# Design review: an antibody Fv against phosphoribosyl-AMP cyclohydrolase

The starting design is an antibody Fv that sits across a helix, several strands and adjoining loops of phosphoribosyl-AMP cyclohydrolase from Lacticaseibacillus paracasei. All structures and outcomes here are computational predictions, not experimental measurements.

Target sequence: MITLDWEKANGLITTVVQDATTKQVLMVAYMNQESLAKTMATGETWFWSRSRKTLWHKGATSGNIQMVKTIAVDCDADTLLVTVDPAGPACHTGHISCFYRHYPEGKDLT

Starting design: VH: QVQLVQSGAEVKKPGASVKVSCKAFGYTSDIFAIHWVRQAPGQGLEWVGWIVPAIGITNYAQKFQGRVTMTRDTSISTAYMELSRLRSDDTAVYYCARPSIITEGMAIWGQGTMVTVSS VL: DIQMTQSPSSVSASVGDRVTIACRASESIYKTLNWYQQRPGKAPQLLIYAASKLASGVPSRFSGSGSGTDFTLTINSLQPEDFATYYCQQPQSKYDTFGGGTKLEIK

Folding the sequences together gives this model.
């Protein structure tokens, strides 16, 4: 039984979201204990919004929900990898992935 | 294929407790919660709460706070719901249910456990 | 708690009819709404999740729509196996809640 290092994470675990089929990294967000428990209770990704200080059900408005397939933990237990079956684009911009721009130029990835 | 099999019917007197079990069979991801939902005879569905067996975290409907306890034994893939200080209006079929890896919501349901509370 | 109100409480209809069932939430739940079918003496079965997405194995004659507070389940061309009770459910808030149910009876 692995225990997450909530103390090192200051109660907010970094969460990488990956397409279970294509293995593309879709987005990075944060979970507290409540949003992780809600994710596990519903089978859909729920995050903690740092800016709004509230639970965030990904895709609740758009319908672009992320159906959870697996949850993996990194070696020091402070980061999650959540693989999902996405119902649509992960990014509010309409892109499949939030990682669509080259650094530092800002040119879109093709 | 995942199946949820519940313990058998119970007859209890007011003031007693009941503990219903829900055992998972088949290959399953242990990351999902087990929900408990009850249905009194001729009535609608009422959510009781959930437990995430992998981490032991629970969430109970306010109506049941202080009377319900949900536990698990991961070594035998079994979740439990215990309801104490029973009264006649607790007479219901108690279901366990969980999300599936394929679809969201409560996609997988146990067969139900009838709990009858009578004097 | 978010209260879920279903209407009508019962409907009589014939095989081949189109039926619509409404569900209203007391506050916005976005598209976080599930529909269940329960045949007499059986456990409920998931029909629709995320307001409009069909669960695995559910016939295309079932559809769901809505967002916010107002939601609809539609059954096109009723079949004999569709005579059952239908429940909406929201898992948006800390506490899940179900609607009161809509019983669909054969006319």
């Amino acid at each position: 039984m692995i225990t997450l290092d909530w103390e090192k994470a200051n109660g907010l675990i970094t969460t990488v979201v990956q397409d279970a089929t294509t293995k593309q990294v879709l987005m990075v967000a944060y979970m507290n204990q409540e949003s992780l428990a809600k994710t596990m209770a519903t089978g859909e990704t729920w995050f903690w919004s740092r800016s709004r200080k509230t639970l965030w059900h990904k895709g609740a408005t758009s319908g672009n929900i992320q159906m959870v397939k697996t949850i993996a933990v990194d070696c020091d237990a402070d980061t999650l990898l959540v693989t999902v079956d996405p119902a649509g684009p992960a990014c509010h911009t309409g892109h499949i992935s939030c990682f669509y721009r080259h650094y530092p130029e800002g040119k879109d990835l093709t | 294929q995942v199946q949820l099999v519940q313990s058998g019917a119970e007859v209890k007197k007011p003031g007693a407790s009941v503990k219903v079990s829900c055992k998972a069979f088949g290959y399953t991801s242990d990351i999902f919660a087990i929900h408990w939902v009850r249905q009194a005879p001729g009535q609608g569905l009422e959510w009781v709460g959930w437990i995430v067996p992998a981490i032991g975290i629970t969430n109970y409907a306010q109506k049941f706070q202080g009377r319900v306890t949900m536990t698990r034994d991961t070594s035998i893939s079994t979740a439990y719901m215990e309801l104490s200080r029973l009264r006649s209006d607790d007479t219901a079929v108690y279901y366990c249910a969980r999300p599936s890896i394929i679809t969201e919501g409560m996609a997988i349901w146990g067969q139900g456990t009838m709990v009858t509370v009578s004097s | 708690d978010i209260q879920m109100t279903q209407s009508p409480s019962s409907v009589s209809a014939s095989v081949g009819d189109r039926v619509t069932i409404a569900c209203r939430a007391s506050e916005s739940i976005y598209k976080t709404l599930n529909w269940y079918q329960q045949r007499p003496g059986k456990a409920p079965q998931l029909l629709i999740y995320a307001a409009s997405k069909l669960a695995s194995g559910v016939p295309s004659r079932f559809s769901g729509s809505g967002s916010g507070t107002d939601f609809t389940l539609t059954i096109n061309s009723l079949q004999p196996e569709d005579f059952a009770t239908y429940y909406c459910q929201q898992p948006q808030s800390k506490y899940d809640t179900f609607g009161g149910g809509t019983k669909l009876e054969i006319k």

Binder residues are marked HC (heavy chain) or LC (light chain) and numbered sequentially along each chain; unmarked residues belong to the target.

The HC covers the helix. HC Trp50 rests on Ala37 and Ala41, HC Val52 meets Met40, and HC Ala33 and HC His35 hydrogen-bond to the backbones of Met40 and Ala41, respectively. HC Glu104 lies near the similarly charged Glu44. The LC follows the stretch from His57 to Met67 and also reaches Lys38.

Each trial is compared with the parent sequence, meaning the best design up to that point.

## Trial 1: HC positions 101 and 102

Valine in place of HC Ile101, together with lysine in place of HC Ile102, ranks higher, and both swaps enter the parent sequence. Valine keeps the backbone hydrogen bond to Lys69, while lysine, like the isoleucine before it, only grazes Met67 and Lys69. These contacts do not explain the gain, and neither swap can be credited alone.

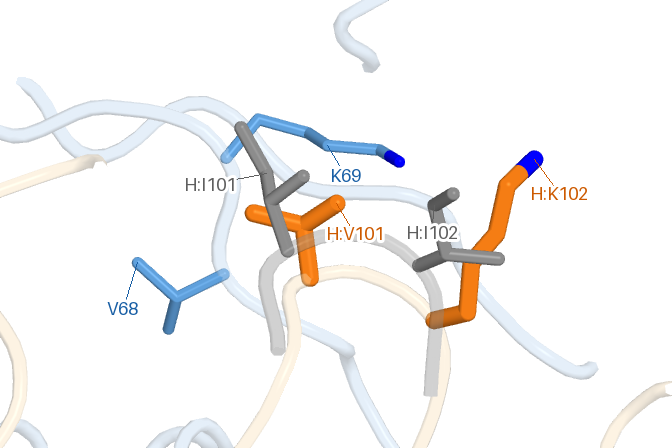
Valine at HC 101 and lysine at HC 102 near Val68 and Lys69, with old side chains gray, new ones orange and target residues blue. Only one of the repeated predictions is pictured each time, with dashes for its possible hydrogen bonds; the discussion ignores those that don't recur across predictions.

## Trial 2: LC position 31

Glutamine in place of LC Lys31 is slightly disfavored by the calculation, so lysine stays. The main-chain hydrogen bond with Ala60 survives, and glutamine adds a bond to the Thr61 backbone. That addition may not make up for losing lysine's charge or reach.

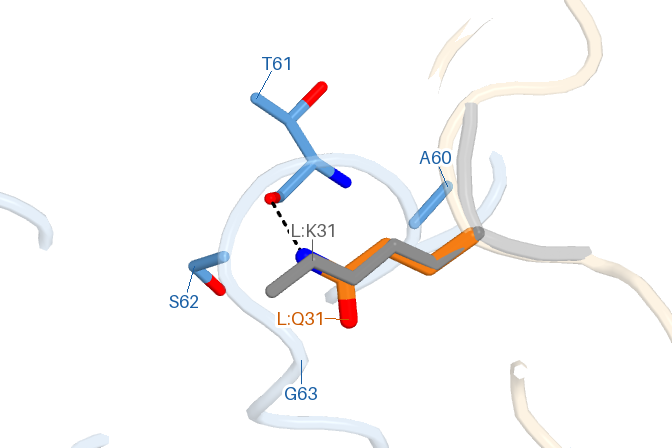
Glutamine in place of LC Lys31, beside the loop from Ala60 to Gly63.

## Trial 3: LC position 53

Tyrosine in place of LC Lys53 gives a slightly better predicted binder and is kept. In the parent sequence, lysine simply leans on Ile65. Tyrosine retains that contact, reaches Ala87 and restores a hydrogen bond to the Gly63 backbone seen in the starting design. A ring tipped with a hydroxyl plausibly suits this mix of nonpolar surface and exposed backbone.

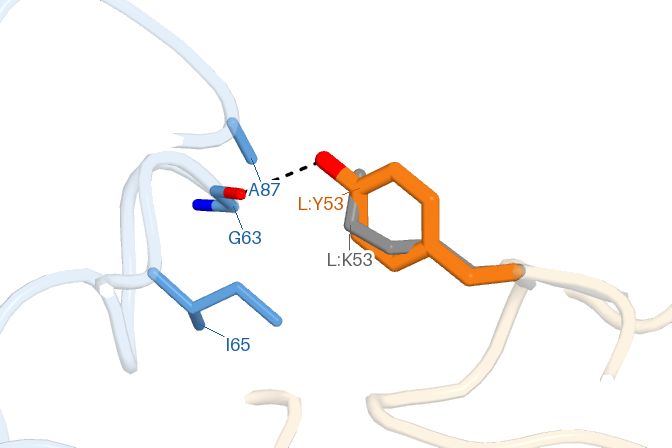
Tyrosine in place of LC Lys53, with Gly63, Ile65 and Ala87.

## Trial 4: HC position 55

With leucine in place of HC Ile55, the design ranks higher and becomes the parent sequence. Isoleucine meets only Met40, whereas leucine spreads over Leu36, Ala37 and Met40. HC Val52 and HC Ile57 also settle against Ala37. The isomers are equal in size, so the gain probably comes from shape: branching farther from the backbone appears to fit this hydrophobic helix face.

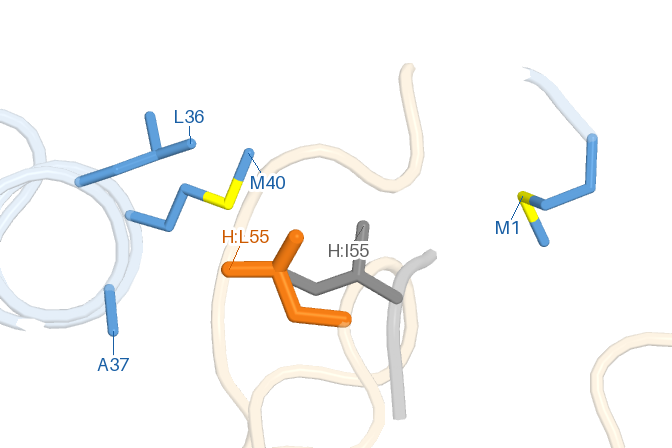
Leucine in place of HC Ile55, with Met1, Leu36, Ala37 and Met40.

## Trial 5: LC position 30

Valine in place of LC Tyr30 ranks about level and is not adopted. It touches Ala60 as tyrosine does and adds Thr61, but LC Lys31 loses Thr61 and HC Val101 loses its bond to Lys69. The aromatic ring seems dispensable here.

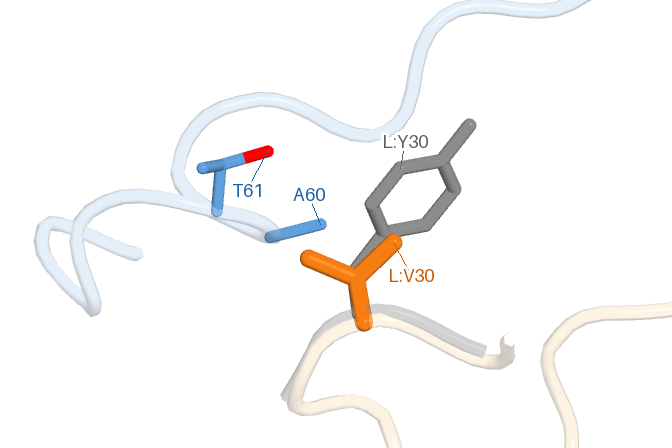
Valine in place of LC Tyr30, beside Ala60 and Thr61.

## Trial 6: HC position 99 and LC position 31

Glutamine in place of HC Pro99, combined with tyrosine in place of LC Lys31, makes a poorer predicted binder, and neither is kept. Glutamine trades proline's contact with Thr42 for a hydrogen bond to the Gly43 backbone. Tyrosine touches Gly63 but gives up lysine's bond with Ala60 and its contacts with Thr61 and Ser62. LC Thr32 also loses its bond to His57, and LC Tyr49 leaves Ile65 and Met67. A loosened LC may account for the drop, though the trial cannot assign it to either swap.

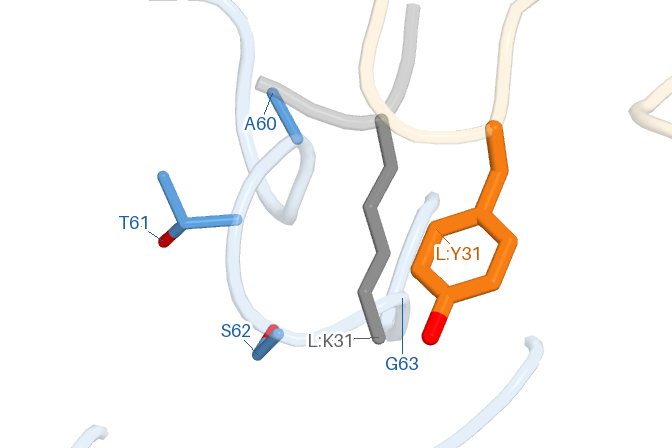
Tyrosine in place of LC Lys31, with Ala60, Thr61, Ser62 and Gly63.

## Trial 7: LC position 31

Methionine in place of LC Lys31 ranks slightly lower and is set aside. It reproduces lysine's contacts with Ala60, Thr61 and Ser62, while HC Ile31 loses Ile71. Since neutral glutamine and methionine both fall a little short, the positive charge may help, although no salt bridge is seen.

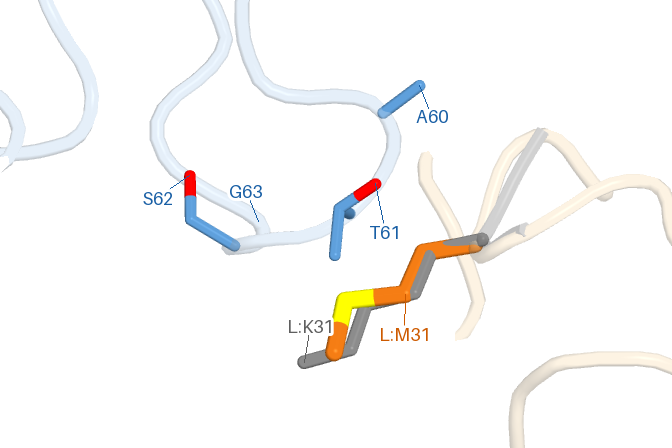
Methionine in place of LC Lys31, along the loop from Ala60 to Gly63.

## Trial 8: LC position 30

Glutamate in place of LC Tyr30 makes essentially no difference to the ranking, so tyrosine remains. Glutamate keeps the Ala60 contact and hydrogen-bonds to Thr61. As with valine, LC Lys31 loses Thr61 and HC Val101 loses its bond to Lys69, so gains and losses may cancel.

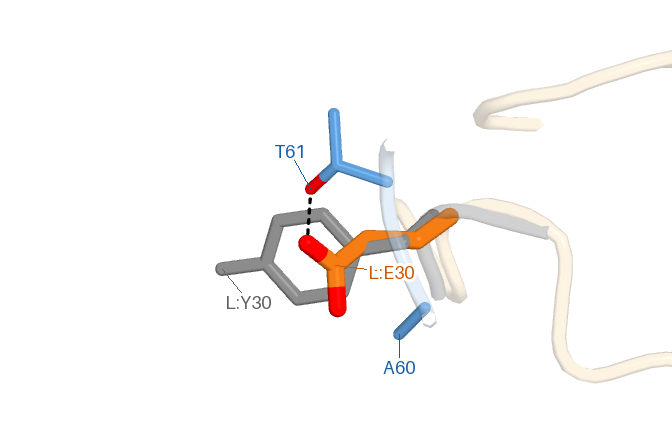
Glutamate in place of LC Tyr30, with Ala60 and Thr61.

## Trial 9: LC position 93

Glutamine in place of LC Ser93 leaves the ranking about the same and is not carried forward. Both residues bond to Lys38 through their own backbone, which probably explains why the side chain matters little.

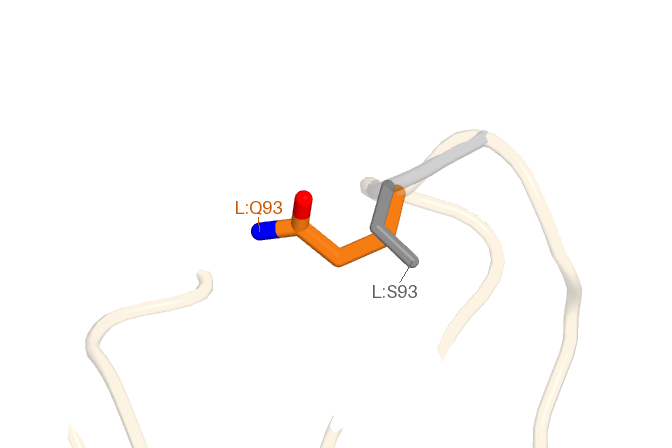
Glutamine in place of LC Ser93, with no target residue near enough to be drawn.

## Trial 10: LC position 92

Serine in place of LC Gln92 yields a comparable predicted binder, and the parent sequence stands. Glutamine's hydrogen bond to His57 disappears, and the shorter serine only brushes Lys38 and Trp46. That bond apparently contributes little.

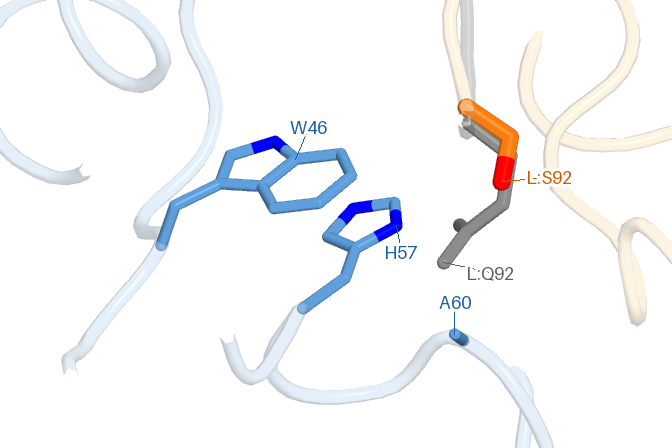
Serine in place of LC Gln92, with Trp46, His57 and Ala60.

## Trial 11: LC position 92

Tryptophan in place of LC Gln92 is neither favored nor disfavored, so glutamine is retained. The large ring lies against Trp46 and His57, replacing the hydrogen bond to His57. With small, polar and aromatic residues ranking alike, this position looks permissive.

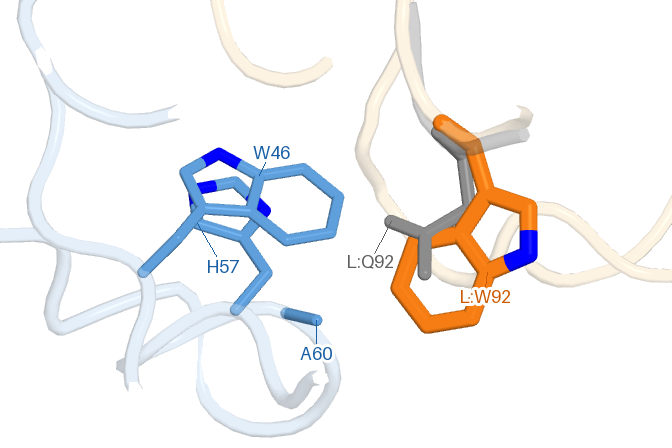
Tryptophan in place of LC Gln92, with Trp46, His57 and Ala60.

## Trial 12: HC position 55

Tryptophan in place of HC Leu55 ranks far lower and is dropped. Leucine nestles against Leu36, Ala37 and Met40, but the calculation finds no reliable arrangement for the tryptophan variant, so its contacts cannot be described. The ring may be too bulky for this site.

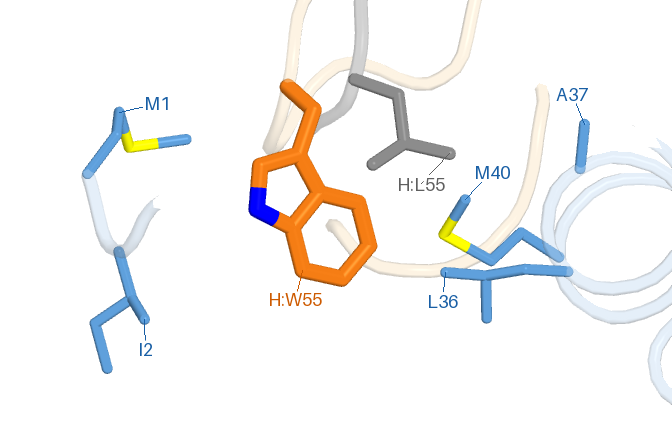
Tryptophan in place of HC Leu55, with Met1, Ile2, Leu36, Ala37 and Met40.

## Trial 13: HC position 99

Leucine in place of HC Pro99 is slightly favored by the calculation, and the swap joins the parent sequence. Both residues rest on Thr42, so the contacts offer no clear reason. A larger nonpolar side chain may cover the end of the helix a little more fully.

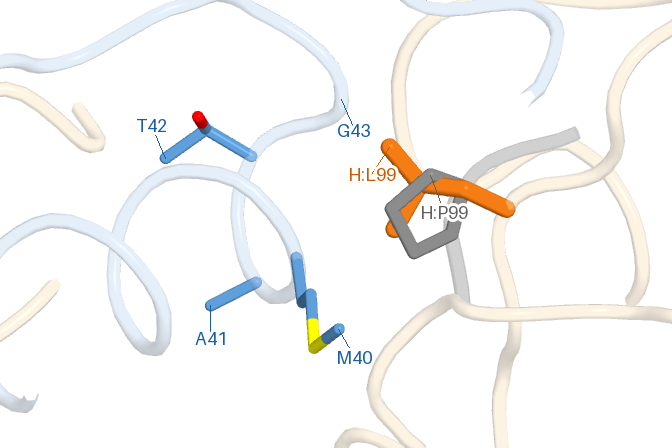
Leucine in place of HC Pro99, with Met40, Ala41, Thr42 and Gly43.

## Trial 14: HC position 55

Threonine in place of HC Leu55 produces a far poorer predicted binder, so leucine stays. The packing against Leu36, Ala37 and Met40 dwindles to glancing contact with Met1 and Met40, and HC Val52 and HC Ile57 come away from Ala37. Threonine is probably too short and polar for this patch, and new contacts from HC Thr103 do not compensate.

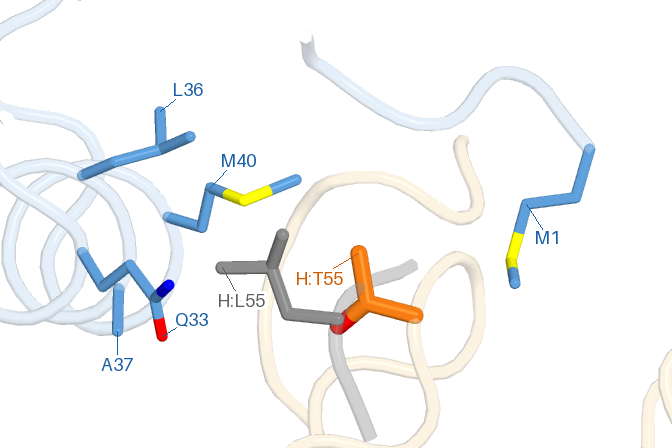
Threonine in place of HC Leu55, with Met1, Gln33, Leu36, Ala37 and Met40.

## Trial 15: HC position 104

Proline in place of HC Glu104 ranks higher and is carried forward. Glutamate touches Met67 in the parent sequence, while proline meets both Met67 and Glu44. Removing a negative charge near Glu44 is a plausible cause, and proline may also stiffen the loop.

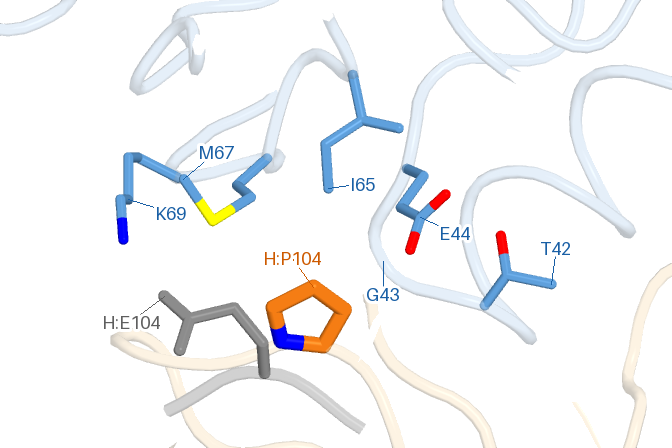
Proline in place of HC Glu104, with surrounding residues including Glu44 and Met67.

## Trial 16: HC position 102

With glutamine in place of HC Lys102, the ranking hardly moves, and lysine remains. Either side chain only skims Met67 and Lys69, which suggests that a positive charge is not needed here.

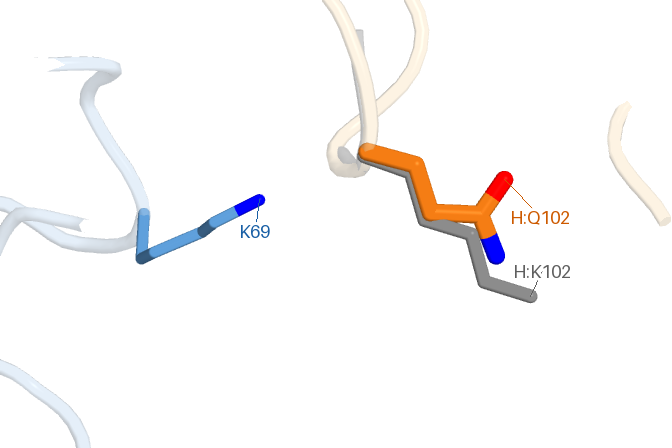
Glutamine in place of HC Lys102, near Lys69.

## The resulting design

The best design is that of trial 15, which ranks far higher than the start and has a confidently predicted interface. It carries HC Leu55, HC Leu99, HC Val101, HC Lys102, HC Pro104 and LC Tyr53.

Final design: VH: QVQLVQSGAEVKKPGASVKVSCKAFGYTSDIFAIHWVRQAPGQGLEWVGWIVPALGITNYAQKFQGRVTMTRDTSISTAYMELSRLRSDDTAVYYCARLSVKTPGMAIWGQGTMVTVSS VL: DIQMTQSPSSVSASVGDRVTIACRASESIYKTLNWYQQRPGKAPQLLIYAASYLASGVPSRFSGSGSGTDFTLTINSLQPEDFATYYCQQPQSKYDTFGGGTKLEIK

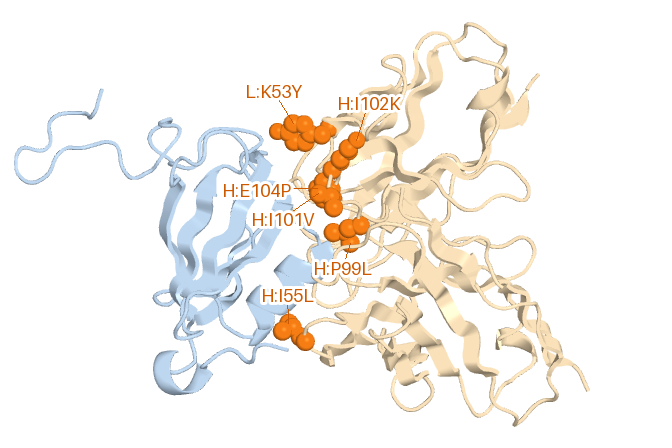
The whole final complex, with the target pale blue, the binder pale orange and side chains that differ from the start as orange spheres.

## What this target wants from a binder

Above all, the predictions favor a well-fitted hydrophobic contact with the helix face of Leu36, Ala37 and Met40. HC 55 is the most sensitive position tested: leucine leads isoleucine, while bulky tryptophan and small, polar threonine are heavily disfavored. HC Ala33, HC His35 and HC Trp50 contact the same helix in both the starting and final models, though no trial tests them.

Near Thr42 and Glu44, the calculation prefers nonpolar residues, namely proline over acidic glutamate at HC 104 and, slightly, leucine at HC 99. Valine at HC 101 and lysine at HC 102 are supported only as a pair, and glutamine does about as well at the latter.

On the LC, the predictions modestly favor tyrosine at 53 for packing and hydrogen bonding, and lysine over neutral replacements at 31. LC positions 30, 92 and 93 accept every swap tried without gain. An added hydrogen bond on the loop around Thr61 brings no predicted benefit, so the fit against the helix is the feature to protect first.